Designing a minibinder against Brassica nucleolin 2-like

The target is a nucleolin 2-like protein from Brassica, possibly only part of the full chain. Its site spans strands, an extended loop and helices toward the C-terminus, mixing charged and hydrophobic surface.

Target sequence: MDTCASRTKIRVEGFNTSSDRLVLLRALKDLFETCGEVKNIEIRVDPVSKLIRSCLVILLGEGAKEKALLLNGSQVGGRKLTLSAVELHQVELPSSSEIISVTGYDPSLPQEDLESVLWKHFAACGEITEITYRVSSVLVHLYGLGSLQRAVQLNGTDLGGGFTLTVEAMPYPKREKAEAEYAIPDDITKTLY

The starting binder has 63 residues and four helices: MRELLIKYLAKYLKTQGIREGDIPYYIAELMREYSGEELYHIANDHVDIPFEDSEILQREYLQ

Predicted complex (target, then binder):
Amino acid sequence: MDTCASRTKIRVEGFNTSSDRLVLLRALKDLFETCGEVKNIEIRVDPVSKLIRSCLVILLGEGAKEKALLLNGSQVGGRKLTLSAVELHQVELPSSSEIISVTGYDPSLPQEDLESVLWKHFAACGEITEITYRVSSVLVHLYGLGSLQRAVQLNGTDLGGGFTLTVEAMPYPKREKAEAEYAIPDDITKTLY
Amino acid sequence: MRELLIKYLAKYLKTQGIREGDIPYYIAELMREYSGEELYHIANDHVDIPFEDSEILQREYLQ
């Protein structure tokens, strides 16, 4: 993660707000390519006046941030530019730790054999993080969004010997939810598949 | 263009180590928690987006 080439976001202000868009973009690209690889220039306009208010330039390359900030005060179109570094957006990815209750297996199985059955069937559903063995059931902890939906689809799987898996989601105190909360909108599915 | 946003959010999630099968669920959750503008910034700051696609996304989510 931290071993990739550095990405830098620079806010550019001070240029003539009536500038032609293409002329401005070319000038900014030419200027900032002396600092690093220009990946993108985002144009921000005033919502009322619709005039260009600022630009955000994304640069790639070692040392590009320092080089770019040294250009503060440079002139484009006779106007002095003001440059400042802008922090990249961060997000905490959502996480899901799900618990399922599993029954239906041969209750005479030694724990080692039962564990093999659980891994055989549930490892493809998500990352198994914990298995808790109870008297008449097993709790399997799965990590990853989507793991619960995949695991409950294994309910009714034939194990042979007259045994079948029964898989039930364990309720969470904070998971009283409408079905739609875990539904994937069709446009996401269509776009990805 | 929601389709383009989904495409580049998927690329971002792959760089974060999310299993391919989980990606649709993560996108759906992110779209519930964040605005389209916020999601555009997350993708654009971290994933290479060709200039043509980036202009479309800017027009849709920043304008």

All structures here are predictions, and the binding outcomes are computed from them rather than measured. Each variant makes one or more swaps in the current lead, initially the starting binder, and is compared with it.

Scoring I42L with H46N suggests better binding. Both sit in binder helix 3. Ile42 packs only against target Val91, whereas leucine also reaches His89 and Gln90. Asn46 gives up the histidine's packing on target Leu88 but keeps its hydrogen bond to the His89 backbone. A broader fit along this loop may be the gain, though the swaps aren't separated. This variant becomes the current lead.

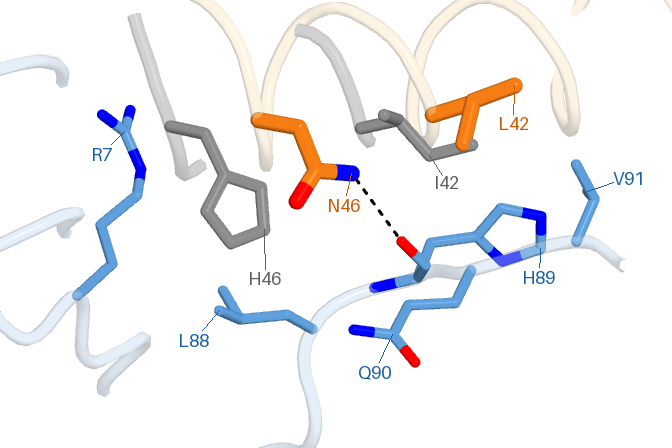
H46N and I42L beside target Leu88 to Val91, with old side chains gray, new ones orange and target residues blue. Dashes in these pictures mark polar contacts in a single prediction; the text goes by what most predictions agree on, which may be fewer bonds.

Binding is evaluated for A10D, D22Q and P24E, which are predicted to hurt it. In binder helix 2, Gln22 trades a salt bridge with target Arg175 for a hydrogen bond to Glu98. Glu24 loses the proline's packing on target Ile184, Leu192 and Tyr193, a patch likely unsuited to a charge. Asp10 makes no steady contact, and binder helix 1 loses touch with target Asp187 and Ile188.

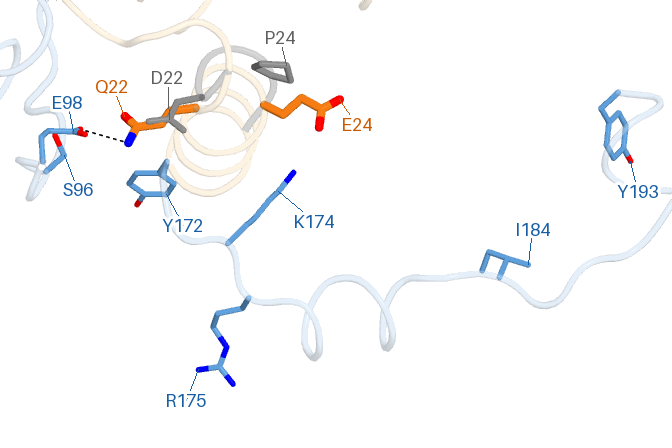
D22Q and P24E with target Glu98, Tyr172, Arg175, Ile184 and Tyr193.

Swap in K7M and S54L and the modelled binder ends up much weaker. Binder position 7 only grazes target Thr191 either way. In helix 4, leucine replaces the serine's hydrogen bond to target Asn40 with simple packing, possibly leaving that amide short of a partner. Binder Tyr26 also loses its bond to the target Pro94 backbone.

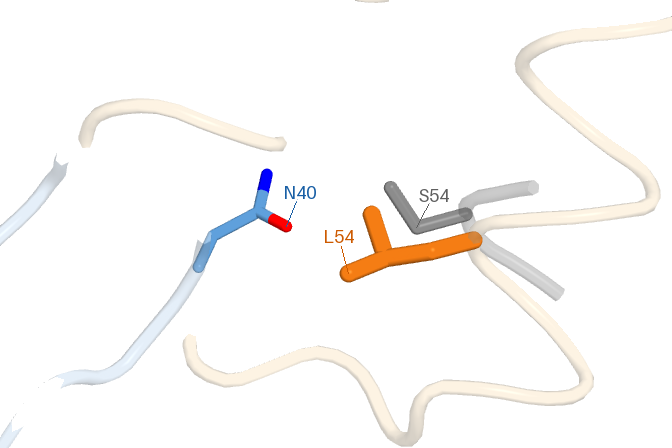
S54L beside target Asn40.

R19K and L62F on the binder: predicted binding is down against the current lead. From a loop, binder Arg19 pairs with target Glu98, packs on Leu148 and Tyr172, and hydrogen-bonds to the Met170 backbone. Lysine keeps the charge but none of these contacts, so the guanidinium's reach and shape probably matter. Near the binder's tail, Phe62 packs on target Arg44 instead of Glu42.

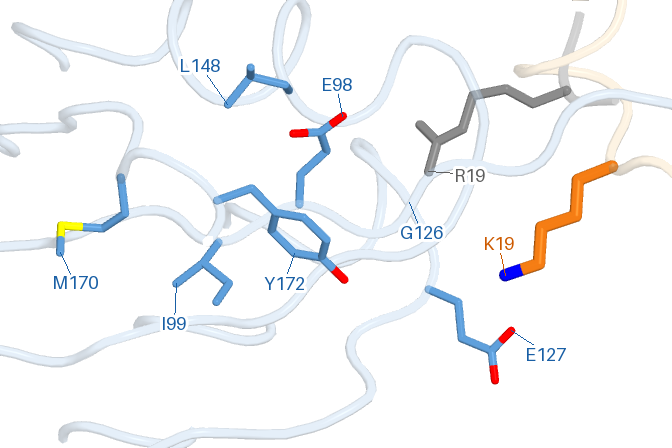
R19K with target Glu98, Gly126, Glu127, Leu148, Met170 and Tyr172.

Scoring Y26D, N44T, N46E and Q58K suggests far poorer binding, with no reliable placement of the binder. In the current lead, Tyr26 lies on target Leu93 and Pro94, a surface aspartate could hardly cover. The other three positions supply hydrogen bonds: Asn44 to target Asn40, Asn46 to the His89 backbone, and Gln58 to the Ile41 and Ile43 backbone. Any of these swaps could contribute.

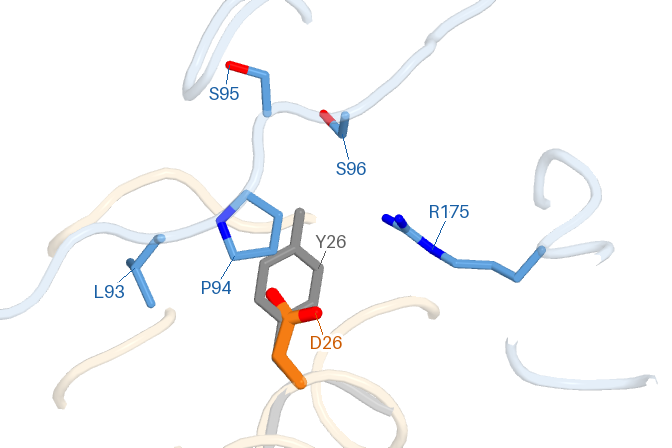
Y26D, laid onto the earlier pose, near target Leu93, Pro94 and Ser95.

Binding is evaluated for I6Q, E38Y, Y40M and I49H, which are predicted to hurt it badly and leave the docking uncertain. Binder Ile6 normally nestles against target Asp187, Ile188, Thr191 and Leu192, so a polar glutamine there is a plausible cause. Methionine also removes the hydroxyl that binder Tyr40 offers target Glu42, while positions 38 and 49 had only marginal contacts.

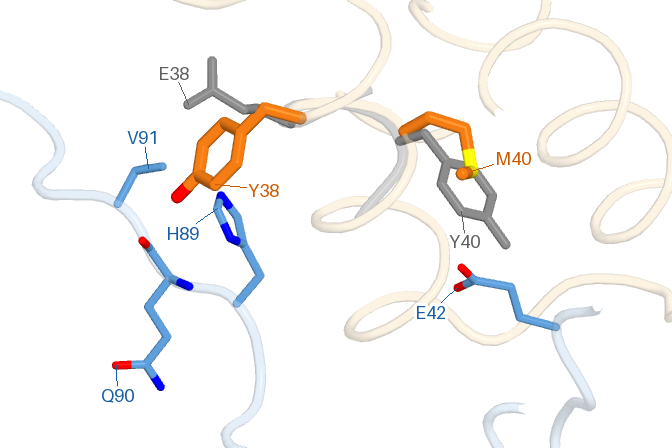
E38Y and Y40M, laid onto the earlier pose, near target Glu42, His89, Gln90 and Val91.

Swap in Y40F alone and the modelled binder ends up stronger. Without its hydroxyl, this helix 3 ring loses the hydrogen bond to target Glu42 and only brushes that residue. Binder Ile49 gains a backbone hydrogen bond to target Asn40, while binder Arg19 loses its bond to Met170. The contacts don't really explain the gain, but the hydroxyl looks dispensable. Phe40 is carried forward.

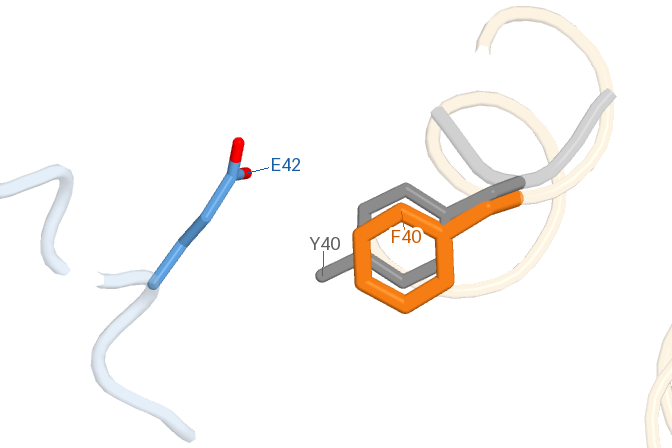
Y40F beside target Glu42.

R2L, E3R, I6E and Y34L on the binder: predicted binding is sharply down, and the pose shifts. The three helix 1 positions all lose steady contact, including the salt bridge from binder Arg2 to target Asp187. Glu6 would put an acid beside that aspartate and against hydrophobic Ile188 and Leu192, probably a poor match on both counts. Binder Leu34 retains little of the tyrosine's packing on target Val91.

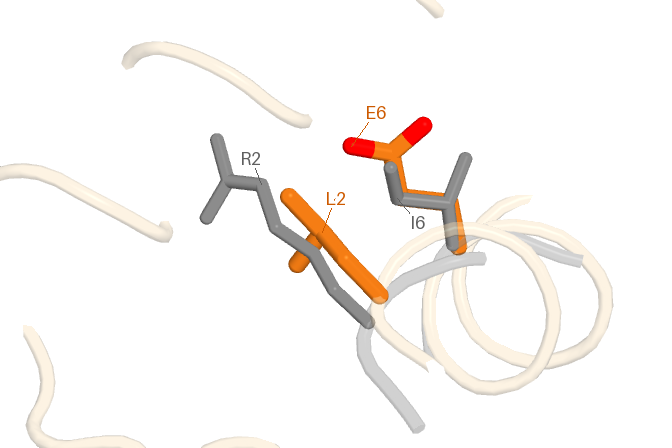
I6E and R2L, with the old binder laid onto the new pose and no target residue near enough to draw.

Scoring E3K, E33K, H41Q and L57M suggests better binding. Binder Gln41 still packs on target His89 but drops the histidine's hydrogen bond to Glu42. Lys3 loosens its contact with target Thr191, and positions 33 and 57 have no steady partner before or after. Binder Leu62 gains packing on target Arg44, but the contacts offer no clear explanation. All four swaps join the current lead.

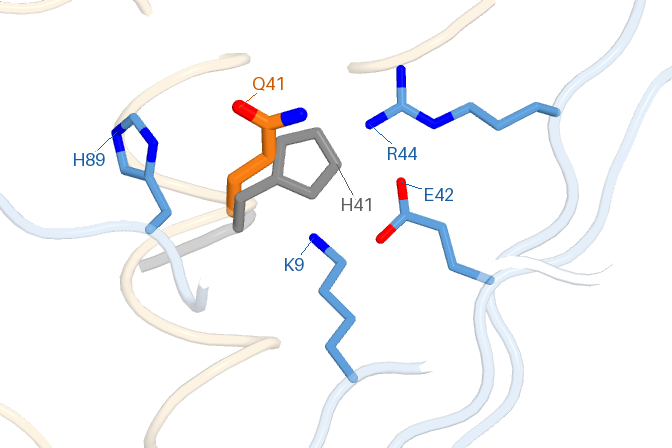
H41Q with target Lys9, Glu42, Arg44 and His89.

Binding is evaluated for M31F, E37D and I49L, which are predicted to help it. The shorter binder Asp37 keeps the salt bridge to target Arg44. Phe31 has less contact with target Ile188, and Leu49 loses the backbone bond to Asn40. The benefit may be indirect, since binder Phe40 now packs on target Glu42, Asn44 packs on Asn40, and Gln58 hydrogen-bonds to Arg21. These three are kept too.

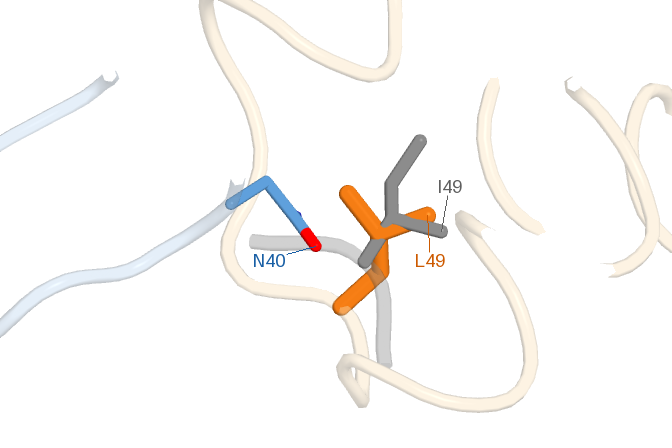
I49L beside target Asn40.

Swap in P24D, D37E, Q41H and F51I and the modelled binder ends up weaker. Asp24 loses the proline's contact with target Leu192, and helix 1 lets go of Asp187 and Ile188, just as it does in the variant containing P24E. Binder Ile51 loses the ring's packing on target Leu25, and Glu37 loses the bridge to Arg44. Binder His41 regains its bond to target Glu42, evidently not enough to compensate.

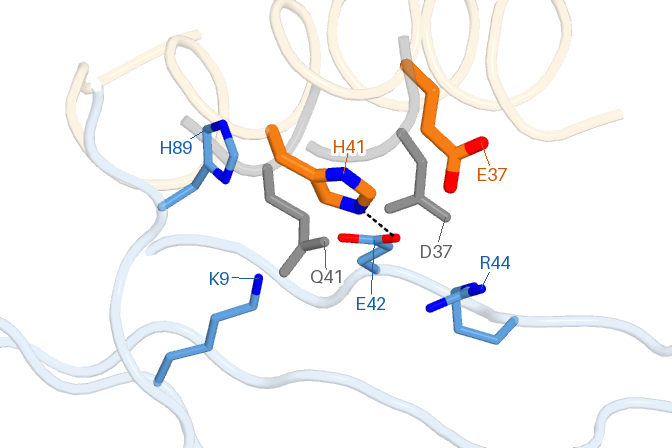
Q41H and D37E with target Lys9, Glu42, Arg44 and His89.

L13E, R19Q, N46Q and F51I on the binder: predicted binding is far down, with no dependable pose. Glu13 puts a charge where leucine covered target Leu93, and Gln19 cannot form a salt bridge with Glu98. Gln46 may be too long to repeat the asparagine's bonds to target His89 and Gln90, and Ile51 again removes a ring. Their separate effects can't be untangled.

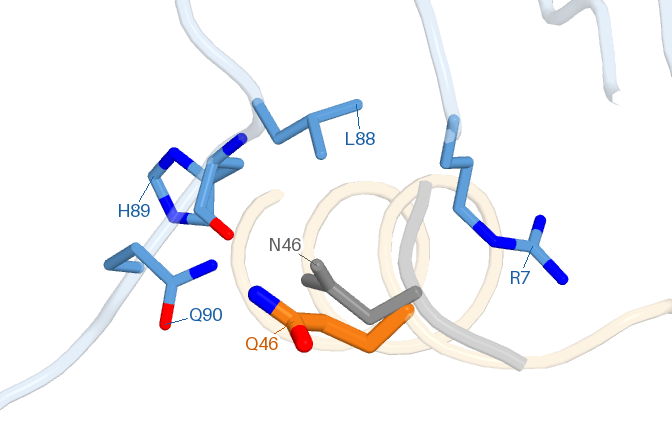
N46Q, laid onto the earlier pose, near target Arg7, Leu88, His89 and Gln90.

Scoring A10I, Y26I, D48Y and F51Y suggests much poorer binding, again without a trustworthy pose. Binder Ile26 stays hydrophobic but lacks the ring that lay over target Leu93 and Pro94. Tyr48 cannot replace the aspartate's salt bridges to target Arg7 and Lys39. The remaining swaps add bulk near target Leu192 and a hydroxyl near Leu25.

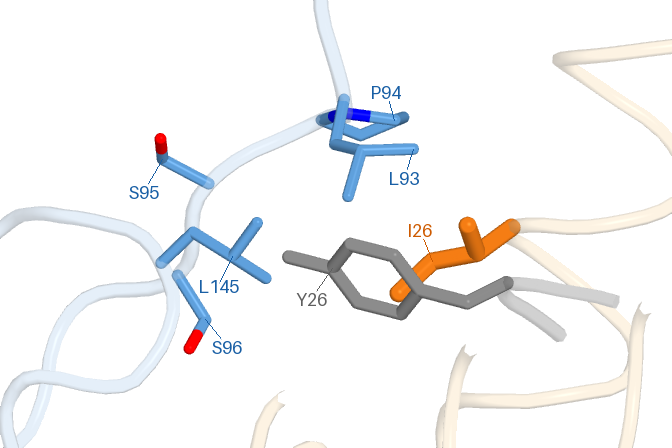
Y26I near target Leu93, Pro94 and Leu145.

Binding is evaluated for L30V, E55K and L62F, which are predicted to hurt it severely. The charge reversal in binder helix 4 removes a salt bridge to target Arg21 and may repel it, and binder Gln58 loses its bond to the same arginine. Phe62 keeps target Arg44 but again gives up Glu42. Binder position 30 makes only slight contact either way.

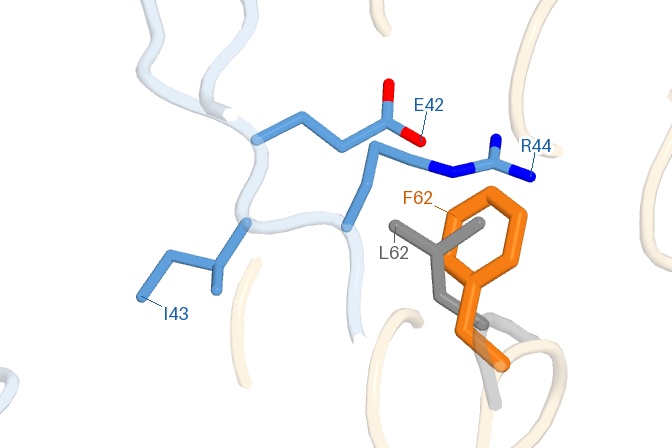
L62F with target Glu42, Ile43 and Arg44.

Swap in R19E, L42M and N46T and the modelled binder ends up far weaker. Binder Glu19 loses all the arginine's contacts, plausibly repelled by target Glu98. Met42 still packs on target His89 and Val91 but misses Gln90, and Thr46 makes neither of the asparagine's hydrogen bonds. Binder Leu13 and Tyr26 also come away from target Leu93.

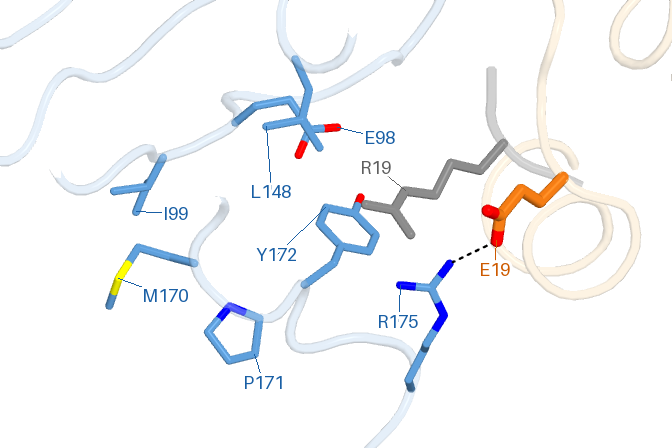
R19E with target Glu98, Leu148, Met170, Tyr172 and Arg175.

D22L on the binder: predicted binding is steeply down, and the model can no longer place it with confidence. This lone swap removes a salt bridge to target Arg175 and a hydrogen bond to Tyr172. Although Asp22 sits near the like-charged target Glu98, its polar contacts seem to outweigh that cost. The earlier variant with Gln22 still docks, which fits a need for polarity here.

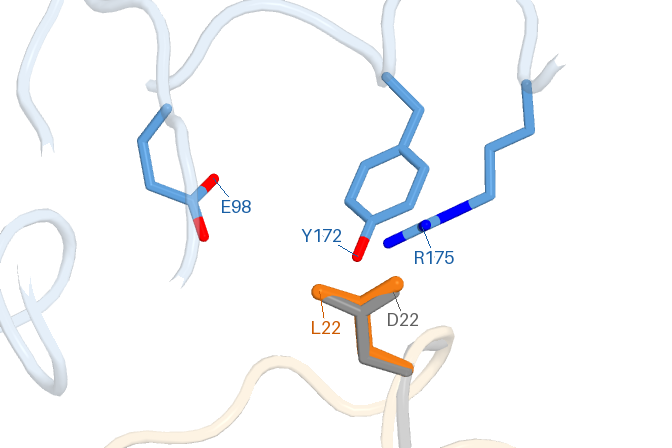
D22L, laid onto the earlier pose, near target Glu98, Tyr172 and Arg175.

The best design overall carries E3K, M31F, E33K, E37D, Y40F, H41Q, I42L, H46N, I49L and L57M. It is predicted to bind far better than the start, with a confidently modelled interface.

Final sequence: MRKLLIKYLAKYLKTQGIREGDIPYYIAELFRKYSGDELFQLANDNVDLPFEDSEIMQREYLQ

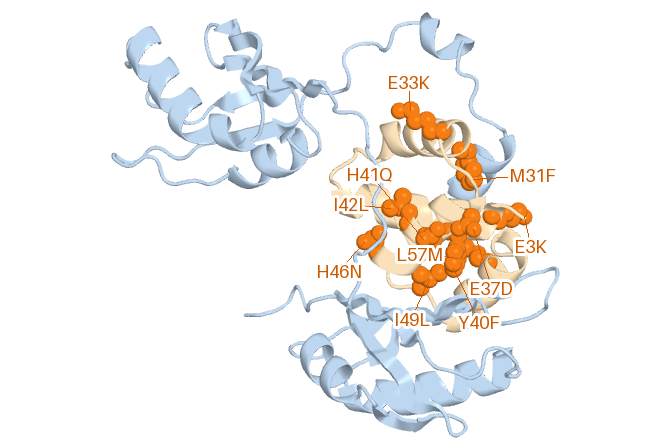
The final complex, with the target pale blue, the binder pale orange and side chains that differ from the start as orange spheres.

The predictions favor hydrophobic cover at several points: binder Ile6 and Pro24 against the target helix bearing Ile188 and Leu192, Leu13 and Tyr26 over Leu93, Leu42 along His89 to Val91, and Phe51 on Leu25. They also favor matched charges, pairing binder Arg2 with target Asp187, Arg19 with Glu98, Asp22 with Arg175, Asp37 with Arg44, Asp48 with Arg7 and Lys39, and Glu55 with Arg21. Small polar side chains suit binder positions 44 and 54, facing target Asn40, and 46, facing the His89 backbone, while glutamine at 58 reaches the backbone of Ile41 and Ile43.

The firmest preferences, each from a single swap, are aspartate over leucine at binder position 22 and phenylalanine over tyrosine at 40. The rest are inferred from grouped swaps and their contacts. On that evidence, the predictions argue against acids on the hydrophobic patches, reversed charges at salt bridges, removing the rings at binder positions 26 and 51, and replacing Arg19 even with lysine.